# Fitting a minibinder to an E3 ubiquitin-protein ligase

The surface we are looking at is made mostly of loops, with a little helix and strand alongside, and it mixes aromatic, aliphatic, polar and acidic side chains. It belongs to an E3 ubiquitin-protein ligase from Cucujiformia, and our sequence may be just one domain of that protein.

Here is the target: MTANIVVKCRNCRRNIIEDCENHLVNAHNLPRNKDHEVNCLSITEETNIFLNEENLPLWISNKIQEVNWSKGRLNCTECDARIGGFDFISGHKCECLENPLPPVHFIKSKVDLIKVKQ

And here is the starting minibinder, 80 residues long: SREVEEFVERLNRRLDRIGDPRYNETIKQVRLALLQYRAAMLNGYEKLKERVRRNVERIIRETDHEEIKRILRELLARLQ

The predicted pose of the binder on its target:
């Protein structure tokens, strides 16, 4: 049974995404709804929440397409507050240097994650 | 990984030798394709890899610059 999570803009409360299929991942590209034994500051002091390139929301895909899959910012579509970004080209790695970062992120302090009961 | 980075560097150096400003926009597109190839191969971004392949094929069809075509054919061979 997979829990649903809604990501909301912290500033205006607009729904940013609904994660019905556990597409939110950590900096090591592992599901966020499971415990992982990892010695990496990107995991233990999580500042970003990630999406890999699979099943991206259409509005995010459109932003990525606008810059030909390079890099850019993600702003809330309602209030324009910065909520994250994407980067397909820089090759950034997690703090322990073992993993490339997934290409899309939300800034954890700019969004709220709401678990939706089944 | 080192092989991918060395390959990209070699092709970028060949692009650097093209000094004709008529091709500046095409060269920018090729540099982006090389960056995206590097990221796709190192990070396992399969959808990006497929997109790069289609873009490379399009540029080969559209440009009349023979060295750019040769560079892109080498890249295309790595995208199969």
């Amino acid at each position: 049974m997979t829990a649903n999570i809604v990501v909301k803009c912290r500033n205006c409360r607009r729904n940013i995404i609904e994660d019905c299929e556990n597409h939110l991942v950590n900096a090591h590209n592992l599901p966020r709804n499971k415990d992982h034994e990892v010695n990496c500051l990107s995991i233990t002091e999580e500042t970003n929440i990630f999406l890999n390139e699979e099943n991206l929301p259409l509005w995010i895909s459109n932003k990525i397409q606008e810059v030909n899959w390079s890099k850019g910012r993600l702003n809330c579509t309602e209030c324009d507050a910065r909520i994250g970004g994407f980067d397909f080209i820089s090759g950034h790695k997690c703090e322990c240097l073992e993993n490339p970062l997934p290409p899309v992120h939300f800034i954890k302090s700019k969004v709220d994650l709401i678990k939706v009961k089944q | 990984s080192r092989e991918v980075e060395e390959f990209v560097e070699r092709l970028n150096r060949r692009l650097d030798r093209i000094g004709d400003p008529r091709y500046n926009e095409t060269i920018k597109q090729v540099r982006l394709a090389l960056l995206q190839y590097r990221a796709a191969m190192l990070n396992g971004y399969e959808k990006l890899k497929e997109r790069v392949r289609r873009n490379v094929e399009r540029i080969i069809r559209e440009t009349d610059h023979e060295e750019i075509k040769r560079i892109l054919r080498e890249l295309l061979a790595r995208l199969q």

Every structure and binding outcome here is predicted by computer, and none is measured. We compare each mutant with the parent sequence, meaning the best design so far, and its replacements carry forward only when I say so.

## The binder's second and third helices

We begin with Lys47→Arg, in the binder's third helix. The starting design has no reliable placement on the target, so we can't say what any of its residues touch. Predicted binding is about the same. The mutant's placement is just as uncertain after this exchange of one positive side chain for another.

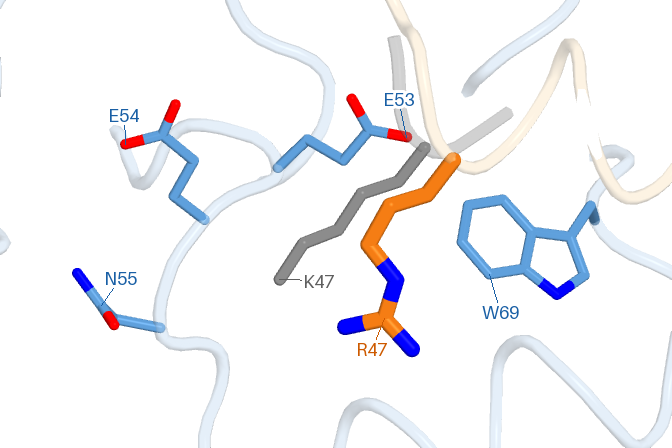
Lys47→Arg, with the old side chain in gray, the new one in orange, and target residues Glu53, Glu54, Asn55 and Trp69 in blue. Throughout, dashed lines are the polar contacts of just the one model drawn; the text counts only contacts that most of the models share.

Now take Arg38→Trp and Asn43→Phe in the second helix, together with Leu48→Asp in the third. This mutant is predicted to bind worse. It gains aromatic rings and trades a hydrophobic side chain for an acid, but we have no dependable contacts to explain the loss.

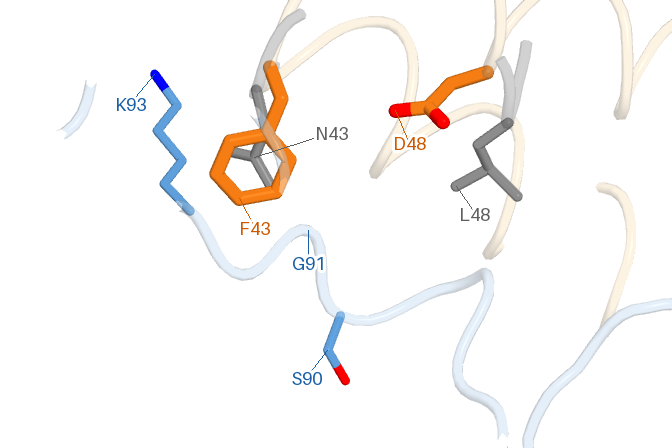
Asn43→Phe and Leu48→Asp near target Ser90, Gly91 and Lys93, with the old binder laid onto the new pose.

What about Asn43→Met alone, a flexible, nonpolar side chain in place of an amide? The prediction hardly moves. The methionine does rest against target Gly91 and Pro100, but that contact brings no evident advantage.

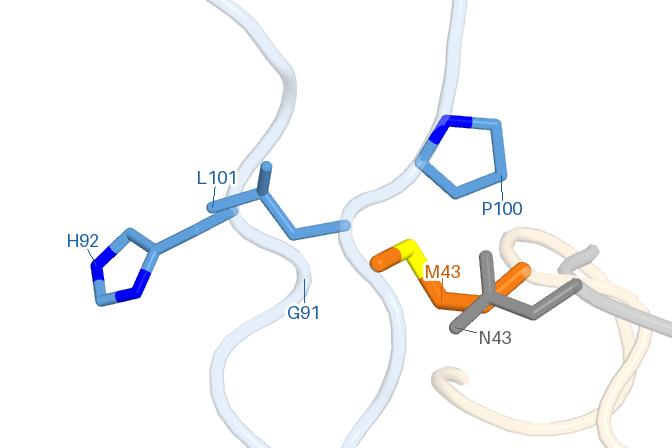
Asn43→Met beside target Gly91, His92, Pro100 and Leu101.

Leu48→Val shortens a hydrophobic side chain in the third helix. Predicted binding stays level with the parent sequence. The binder still has no settled position, so we learn little about this site.

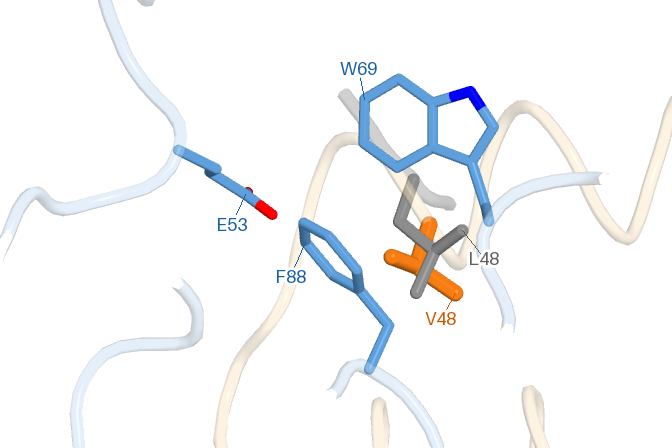
Leu48→Val with target Glu53, Trp69 and Phe88.

The next mutant combines Gln36→Thr and Ala39→Met in the second helix with Lys47→Ala in the third. It is predicted to bind worse. The modelled complex is too uncertain to suggest which replacement is responsible.

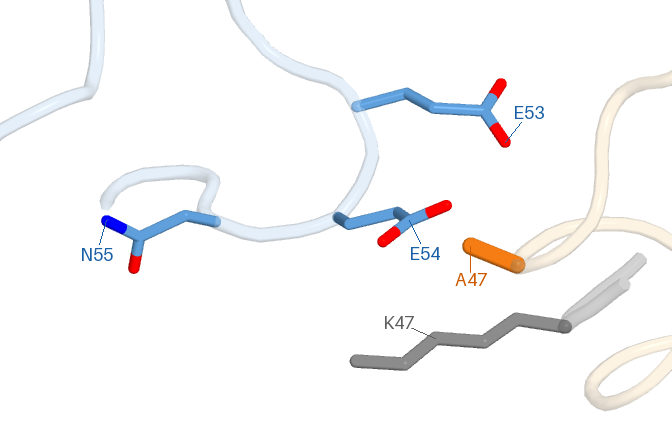
Lys47→Ala with target Glu53, Glu54 and Asn55.

Further along the third helix, Arg51→His exchanges a long, charged side chain for a compact ring. This mutant is predicted to bind far better, and it becomes the parent sequence. We now have a defined interface, where His51 hydrogen-bonds to target Asn68 and Trp69 and lies against the tryptophan. Histidine offers both a flat face and polar nitrogens, which probably suits this spot better than a flexible arginine.

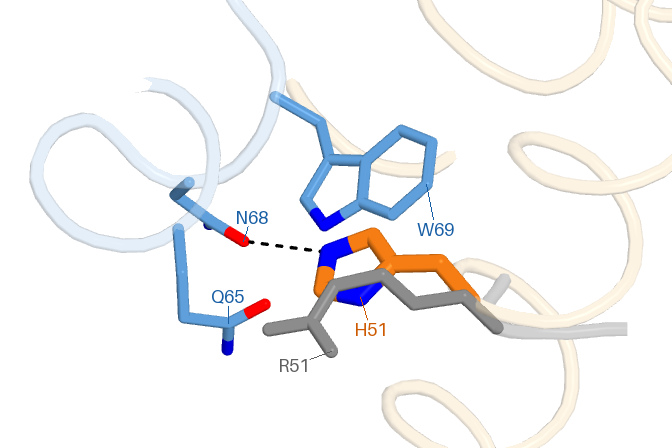
Arg51→His with target Gln65, Asn68 and Trp69.

## Around target Phe88 and Ile89

Consider Leu32→Asn, Ala39→Ile and Leu48→Tyr together. In the second helix, Leu32 leans on target Asn68, and Ala39 only grazes target Phe88 and Ile89. Leu48 sits against target Trp69 and Phe88, while its backbone hydrogen-bonds to target Glu53. The combination is predicted to bind far worse, and the binder loses its defined placement. Crowding at 39 or 48 could be the cause, as could losing the leucine at 32.

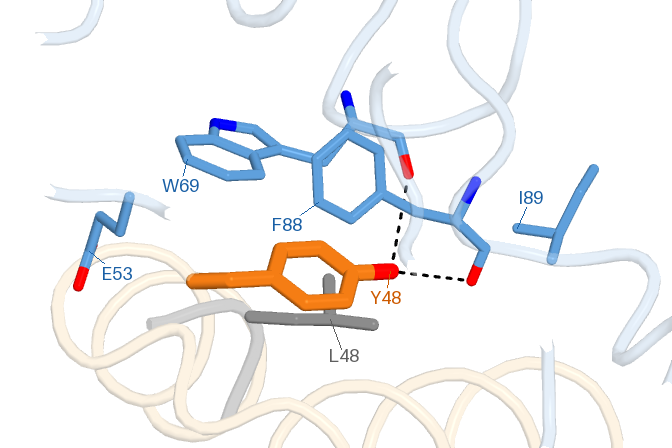
Leu48→Tyr among target Glu53, Trp69, Phe88 and Ile89.

Next come Tyr45→Phe and Lys47→Arg. Tyr45, in the loop between the two helices, touches target Phe88 and Pro103 and hydrogen-bonds to the backbone of target Leu101. Lys47 lies along target Glu53 and Trp69, with its backbone bonded to Glu53. We see essentially no change in predicted binding. Phe45 keeps the ring contacts without the hydrogen bond, while Arg47 loses the backbone bond and gains a salt bridge to target Glu54. Perhaps the gains and losses cancel.

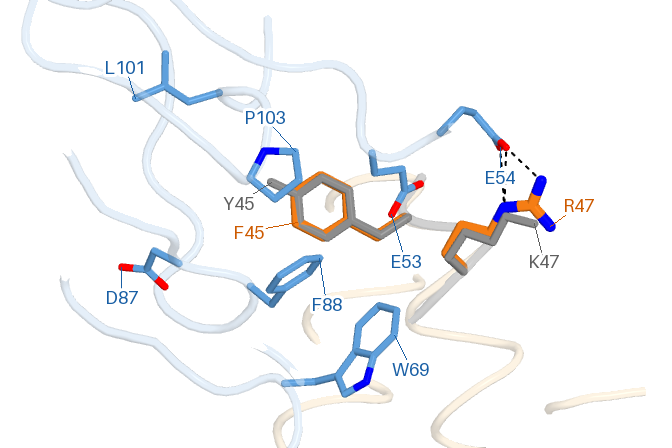
Tyr45→Phe and Lys47→Arg with target Glu53, Glu54, Trp69, Phe88, Leu101 and Pro103.

Now pair Ala39→Asn with Tyr45→Trp, enlarging both the alanine that skims target Phe88 and Ile89 and the ring that meets Phe88 and Pro103. Predicted binding is far better, and both replacements carry forward. Asn39 hydrogen-bonds to the target backbone at Phe88 and Ile89. Trp45 gives up the bond to Leu101 but spreads across Glu53, Phe88 and Pro103. Either the new polar contacts or the broader ring could account for the gain.

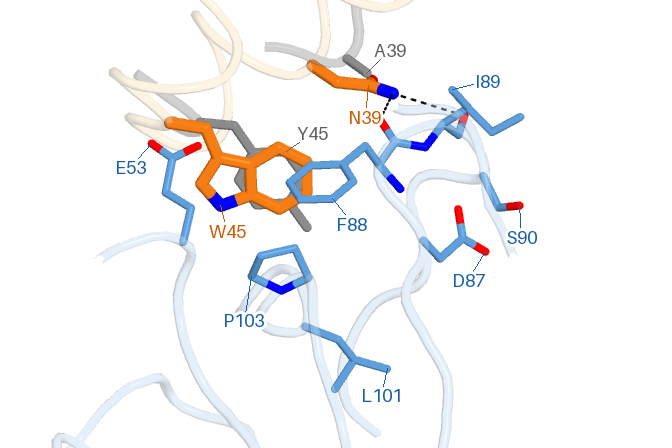
Ala39→Asn and Tyr45→Trp with target Glu53, Phe88, Ile89, Leu101 and Pro103.

Asn39→Val then swaps that backbone-bonding amide for a nonpolar side chain of similar size. The mutant is predicted to bind far worse. Valine touches target Ile89, but its side chain cannot form hydrogen bonds. Because this replacement stands alone, we have good reason to infer that those bonds matter, even though the target side chains here are hydrophobic.

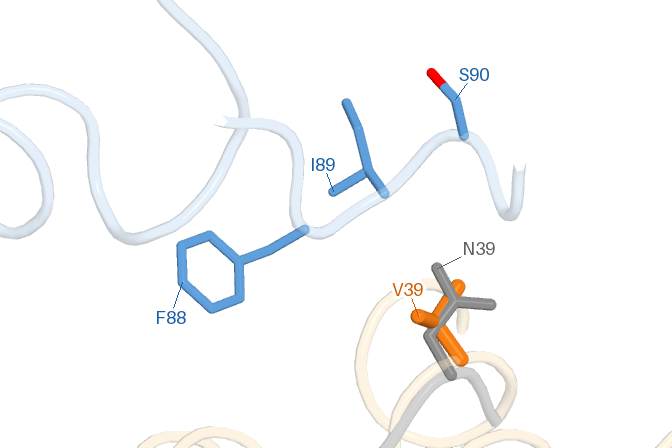
Asn39→Val beside target Phe88, Ile89 and Ser90.

## Around target Trp69 and its neighbors

Our next mutant carries Gln36→Leu, Glu46→Asp and Leu48→Val. Gln36 hydrogen-bonds to the target backbone at Asn68 and Trp69. Glu46 and Leu48, at the start of the third helix, bond through their own backbones to target Glu53, and Leu48 also meets Trp69 and Phe88. The predicted result is far worse binding.

Leu36 contacts Trp69 and Phe88 without glutamine's hydrogen bonds, and Asp46 puts a negative charge near target Glu54. Val48 keeps its aromatic neighbors, but both it and binder Lys47 lose their bonds to Glu53, and His51 loses its bond to Asn68. The damage seems to spread through the polar network, and we can't pin it on one replacement.

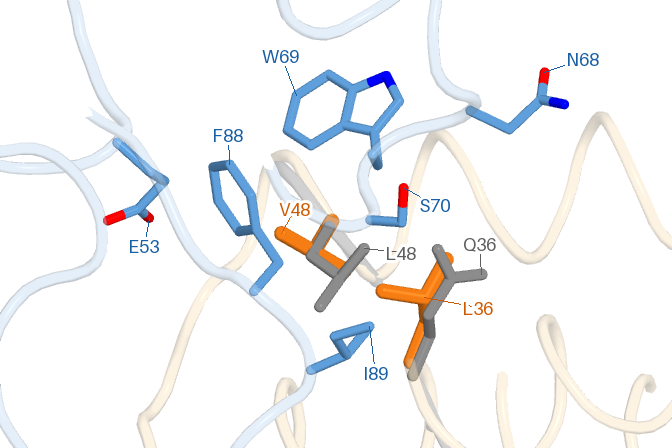
Gln36→Leu and Leu48→Val with target Glu53, Asn68, Trp69 and Phe88.

Gln36→Val with Glu46→Asn changes the same glutamine by target Asn68 and Trp69 and the same glutamate by Glu53, leaving Leu48 in place. This mutant is also predicted to bind far worse, and it can no longer be placed reliably. Losing glutamine's hydrogen bonds is a plausible cause, though Asn46 may contribute.

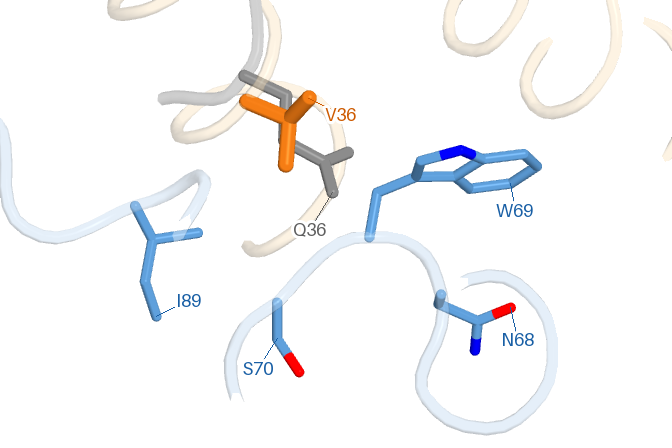
Gln36→Val with target Asn68, Trp69, Ser70 and Ile89.

What happens with Lys47→Arg and Leu48→Tyr? Both original residues touch target Trp69 and offer backbone hydrogen bonds to Glu53. Binding is predicted to be far worse, with no trustworthy arrangement to inspect. I suspect the bulky tyrosine, since both mutants containing it lose their placement, whereas earlier mutants with Arg47 show little change.

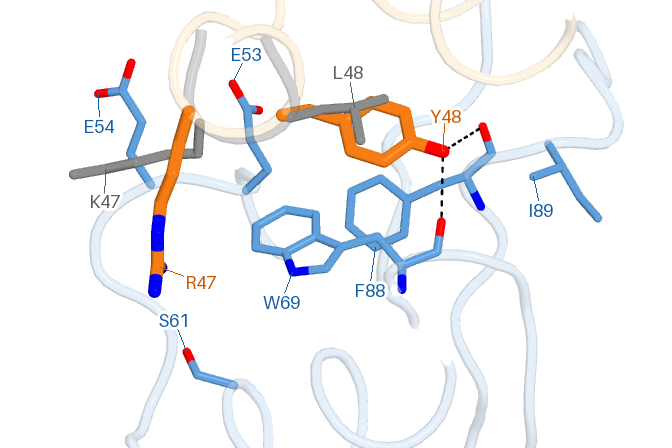
Lys47→Arg and Leu48→Tyr with target Glu53, Glu54, Trp69 and Phe88.

## The middle of the binder's second helix

Leu35→Gly removes a side chain that rests on target Ile89. The mutant is predicted to bind far worse. Glycine makes no lasting contact, and neighboring Gln36 loses its bond to the backbone of target Trp69. The cost probably comes from lost hydrophobic packing, perhaps compounded by glycine's tendency to loosen a helix.

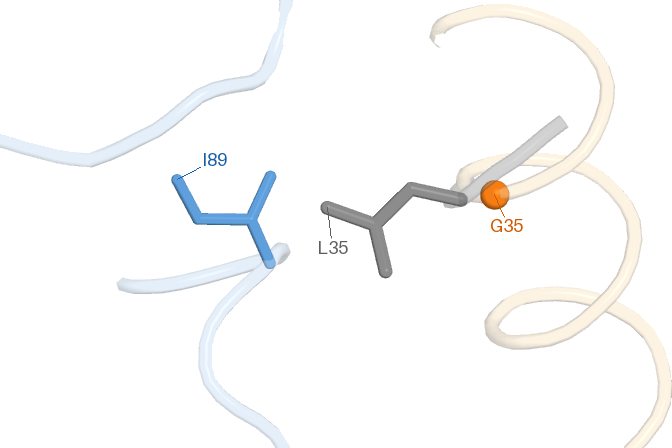
Leu35→Gly opposite target Ile89.

Next door, Gln36→Tyr puts an aromatic ring and a hydroxyl where the amide meets the target backbone at Asn68 and Trp69. Predicted binding comes out far worse. Yet tyrosine keeps those hydrogen bonds, reaches the backbone of Ser70 too, and presses against Asn68, Trp69 and Ile89. The contacts don't explain this result, so be wary of judging a design by how much it touches.

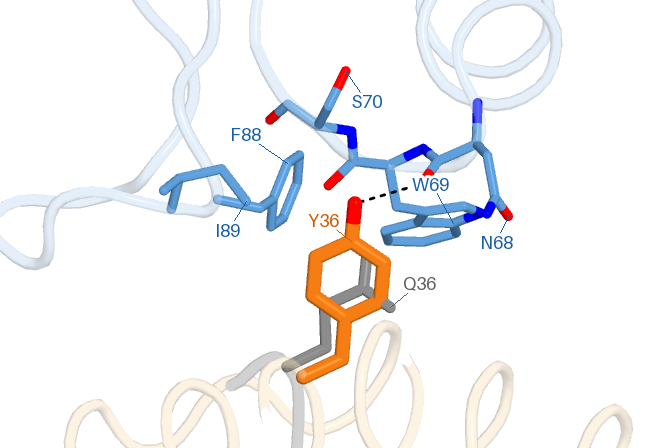
Gln36→Tyr with target Asn68, Trp69, Ser70, Phe88 and Ile89.

## Beside target Glu53 and Glu54

Here we combine Leu35→Val, Glu46→Arg and Lys47→Arg. Recall that Leu35 touches target Ile89, that Glu46 and Lys47 bond through their backbones to Glu53, and that Lys47 also lies along Glu53 and Trp69. This mutant is predicted to bind better, and all three replacements enter the parent sequence.

Those contacts all survive. In addition, Arg46 forms a salt bridge with target Glu54, and Arg47 hydrogen-bonds to the backbone of Glu53. Turning a negative charge positive beside an acidic loop is an appealing explanation, although no mutant tests it alone.

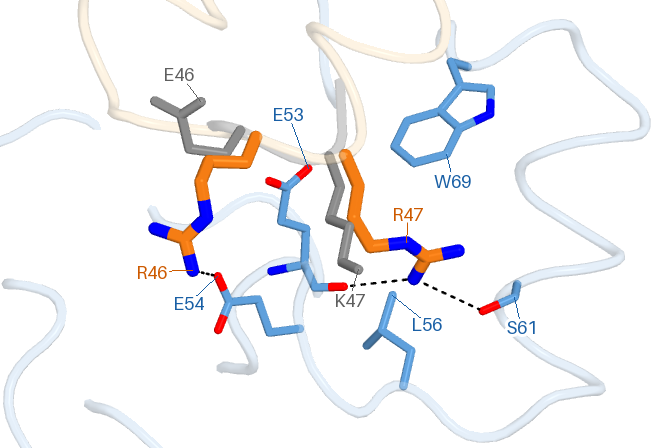
Glu46→Arg and Lys47→Arg with target Glu53, Glu54, Leu56, Ser61 and Trp69.

Arg46→Lys and Leu48→Ile alter the salt-bridge partner of target Glu54 and the leucine against Trp69 and Phe88. The prediction is for worse binding. Lys46 keeps its backbone bond but makes no salt bridge, Ile48 retains leucine's contacts, and binder His51 gains some packing against target Asn68. Arginine's longer reach may matter, though isoleucine's different branching could also carry a cost.

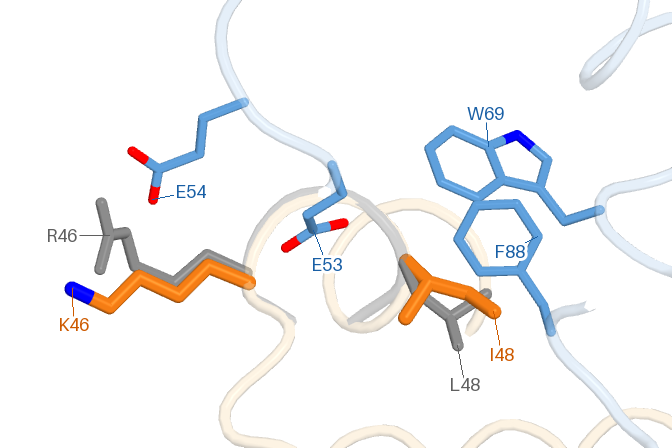
Arg46→Lys and Leu48→Ile with target Glu53, Glu54, Trp69 and Phe88.

Now take Gln36→Leu, Arg47→Phe and His51→Trp. In the parent sequence, Gln36 hydrogen-bonds to the target backbone at Asn68 and Trp69, Arg47 bonds to Glu53, and His51 bonds to Asn68; the latter two also lean on Trp69. This mutant is predicted to bind worse. Leu36 now contacts target Trp69, Phe88 and Ile89, Phe47 meets Glu53 and Glu54, and Trp51 covers Asn68 and Trp69. The side-chain hydrogen bonds are gone, and nonpolar packing apparently fails to make up for them.

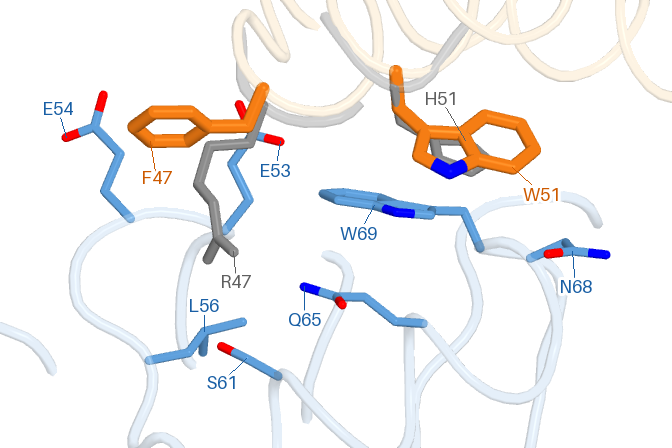
Arg47→Phe and His51→Trp with target Glu53, Glu54, Asn68 and Trp69.

## The whole interface

The best design overall carries Leu35→Val, Ala39→Asn, Tyr45→Trp, Glu46→Arg, Lys47→Arg and Arg51→His. It is predicted to bind far better than the starting design, and its interface is modelled with confidence.

Here is its sequence: SREVEEFVERLNRRLDRIGDPRYNETIKQVRLALVQYRNAMLNGWRRLKEHVRRNVERIIRETDHEEIKRILRELLARLQ

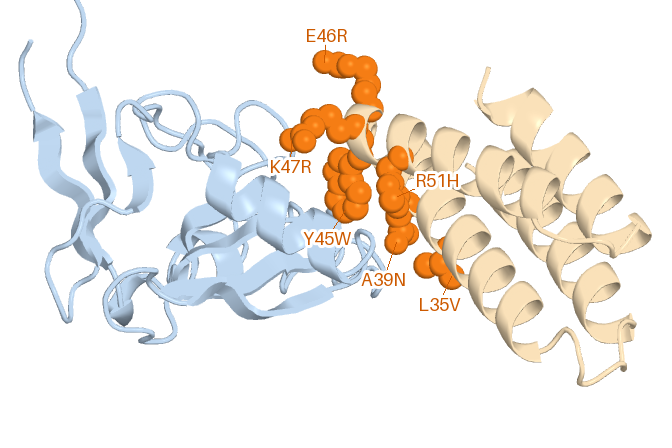
The whole final complex, with the target in pale blue, the binder in pale orange, and side chains that differ from the start as orange spheres.

So what does this target want from a binder? The predictions favor polar side chains that fit its loops: histidine at binder position 51 beside target Asn68 and Trp69, glutamine at 36 for the backbone of those same residues, and asparagine at 39 for the backbone of Phe88 and Ile89. Each preference is supported by a single replacement.

Around them, the predictions favor valine or leucine at 35 against target Ile89, tryptophan at 45 over Phe88 and Pro103, and leucine at 48 against Trp69 and Phe88. Arginines at 46 and 47 appear to suit the acidic loop, where the binder's backbone from 46 to 48 holds target Glu53. Most of these choices come from combined replacements, so treat them as less certain.

The predictions argue against glycine at 35, tyrosine at 36 and valine at 39, and more tentatively against tyrosine at 48 or an acid at 46. Above all, they favor keeping the hydrogen bonds to the target's loop backbone over trading them for more hydrophobic contact.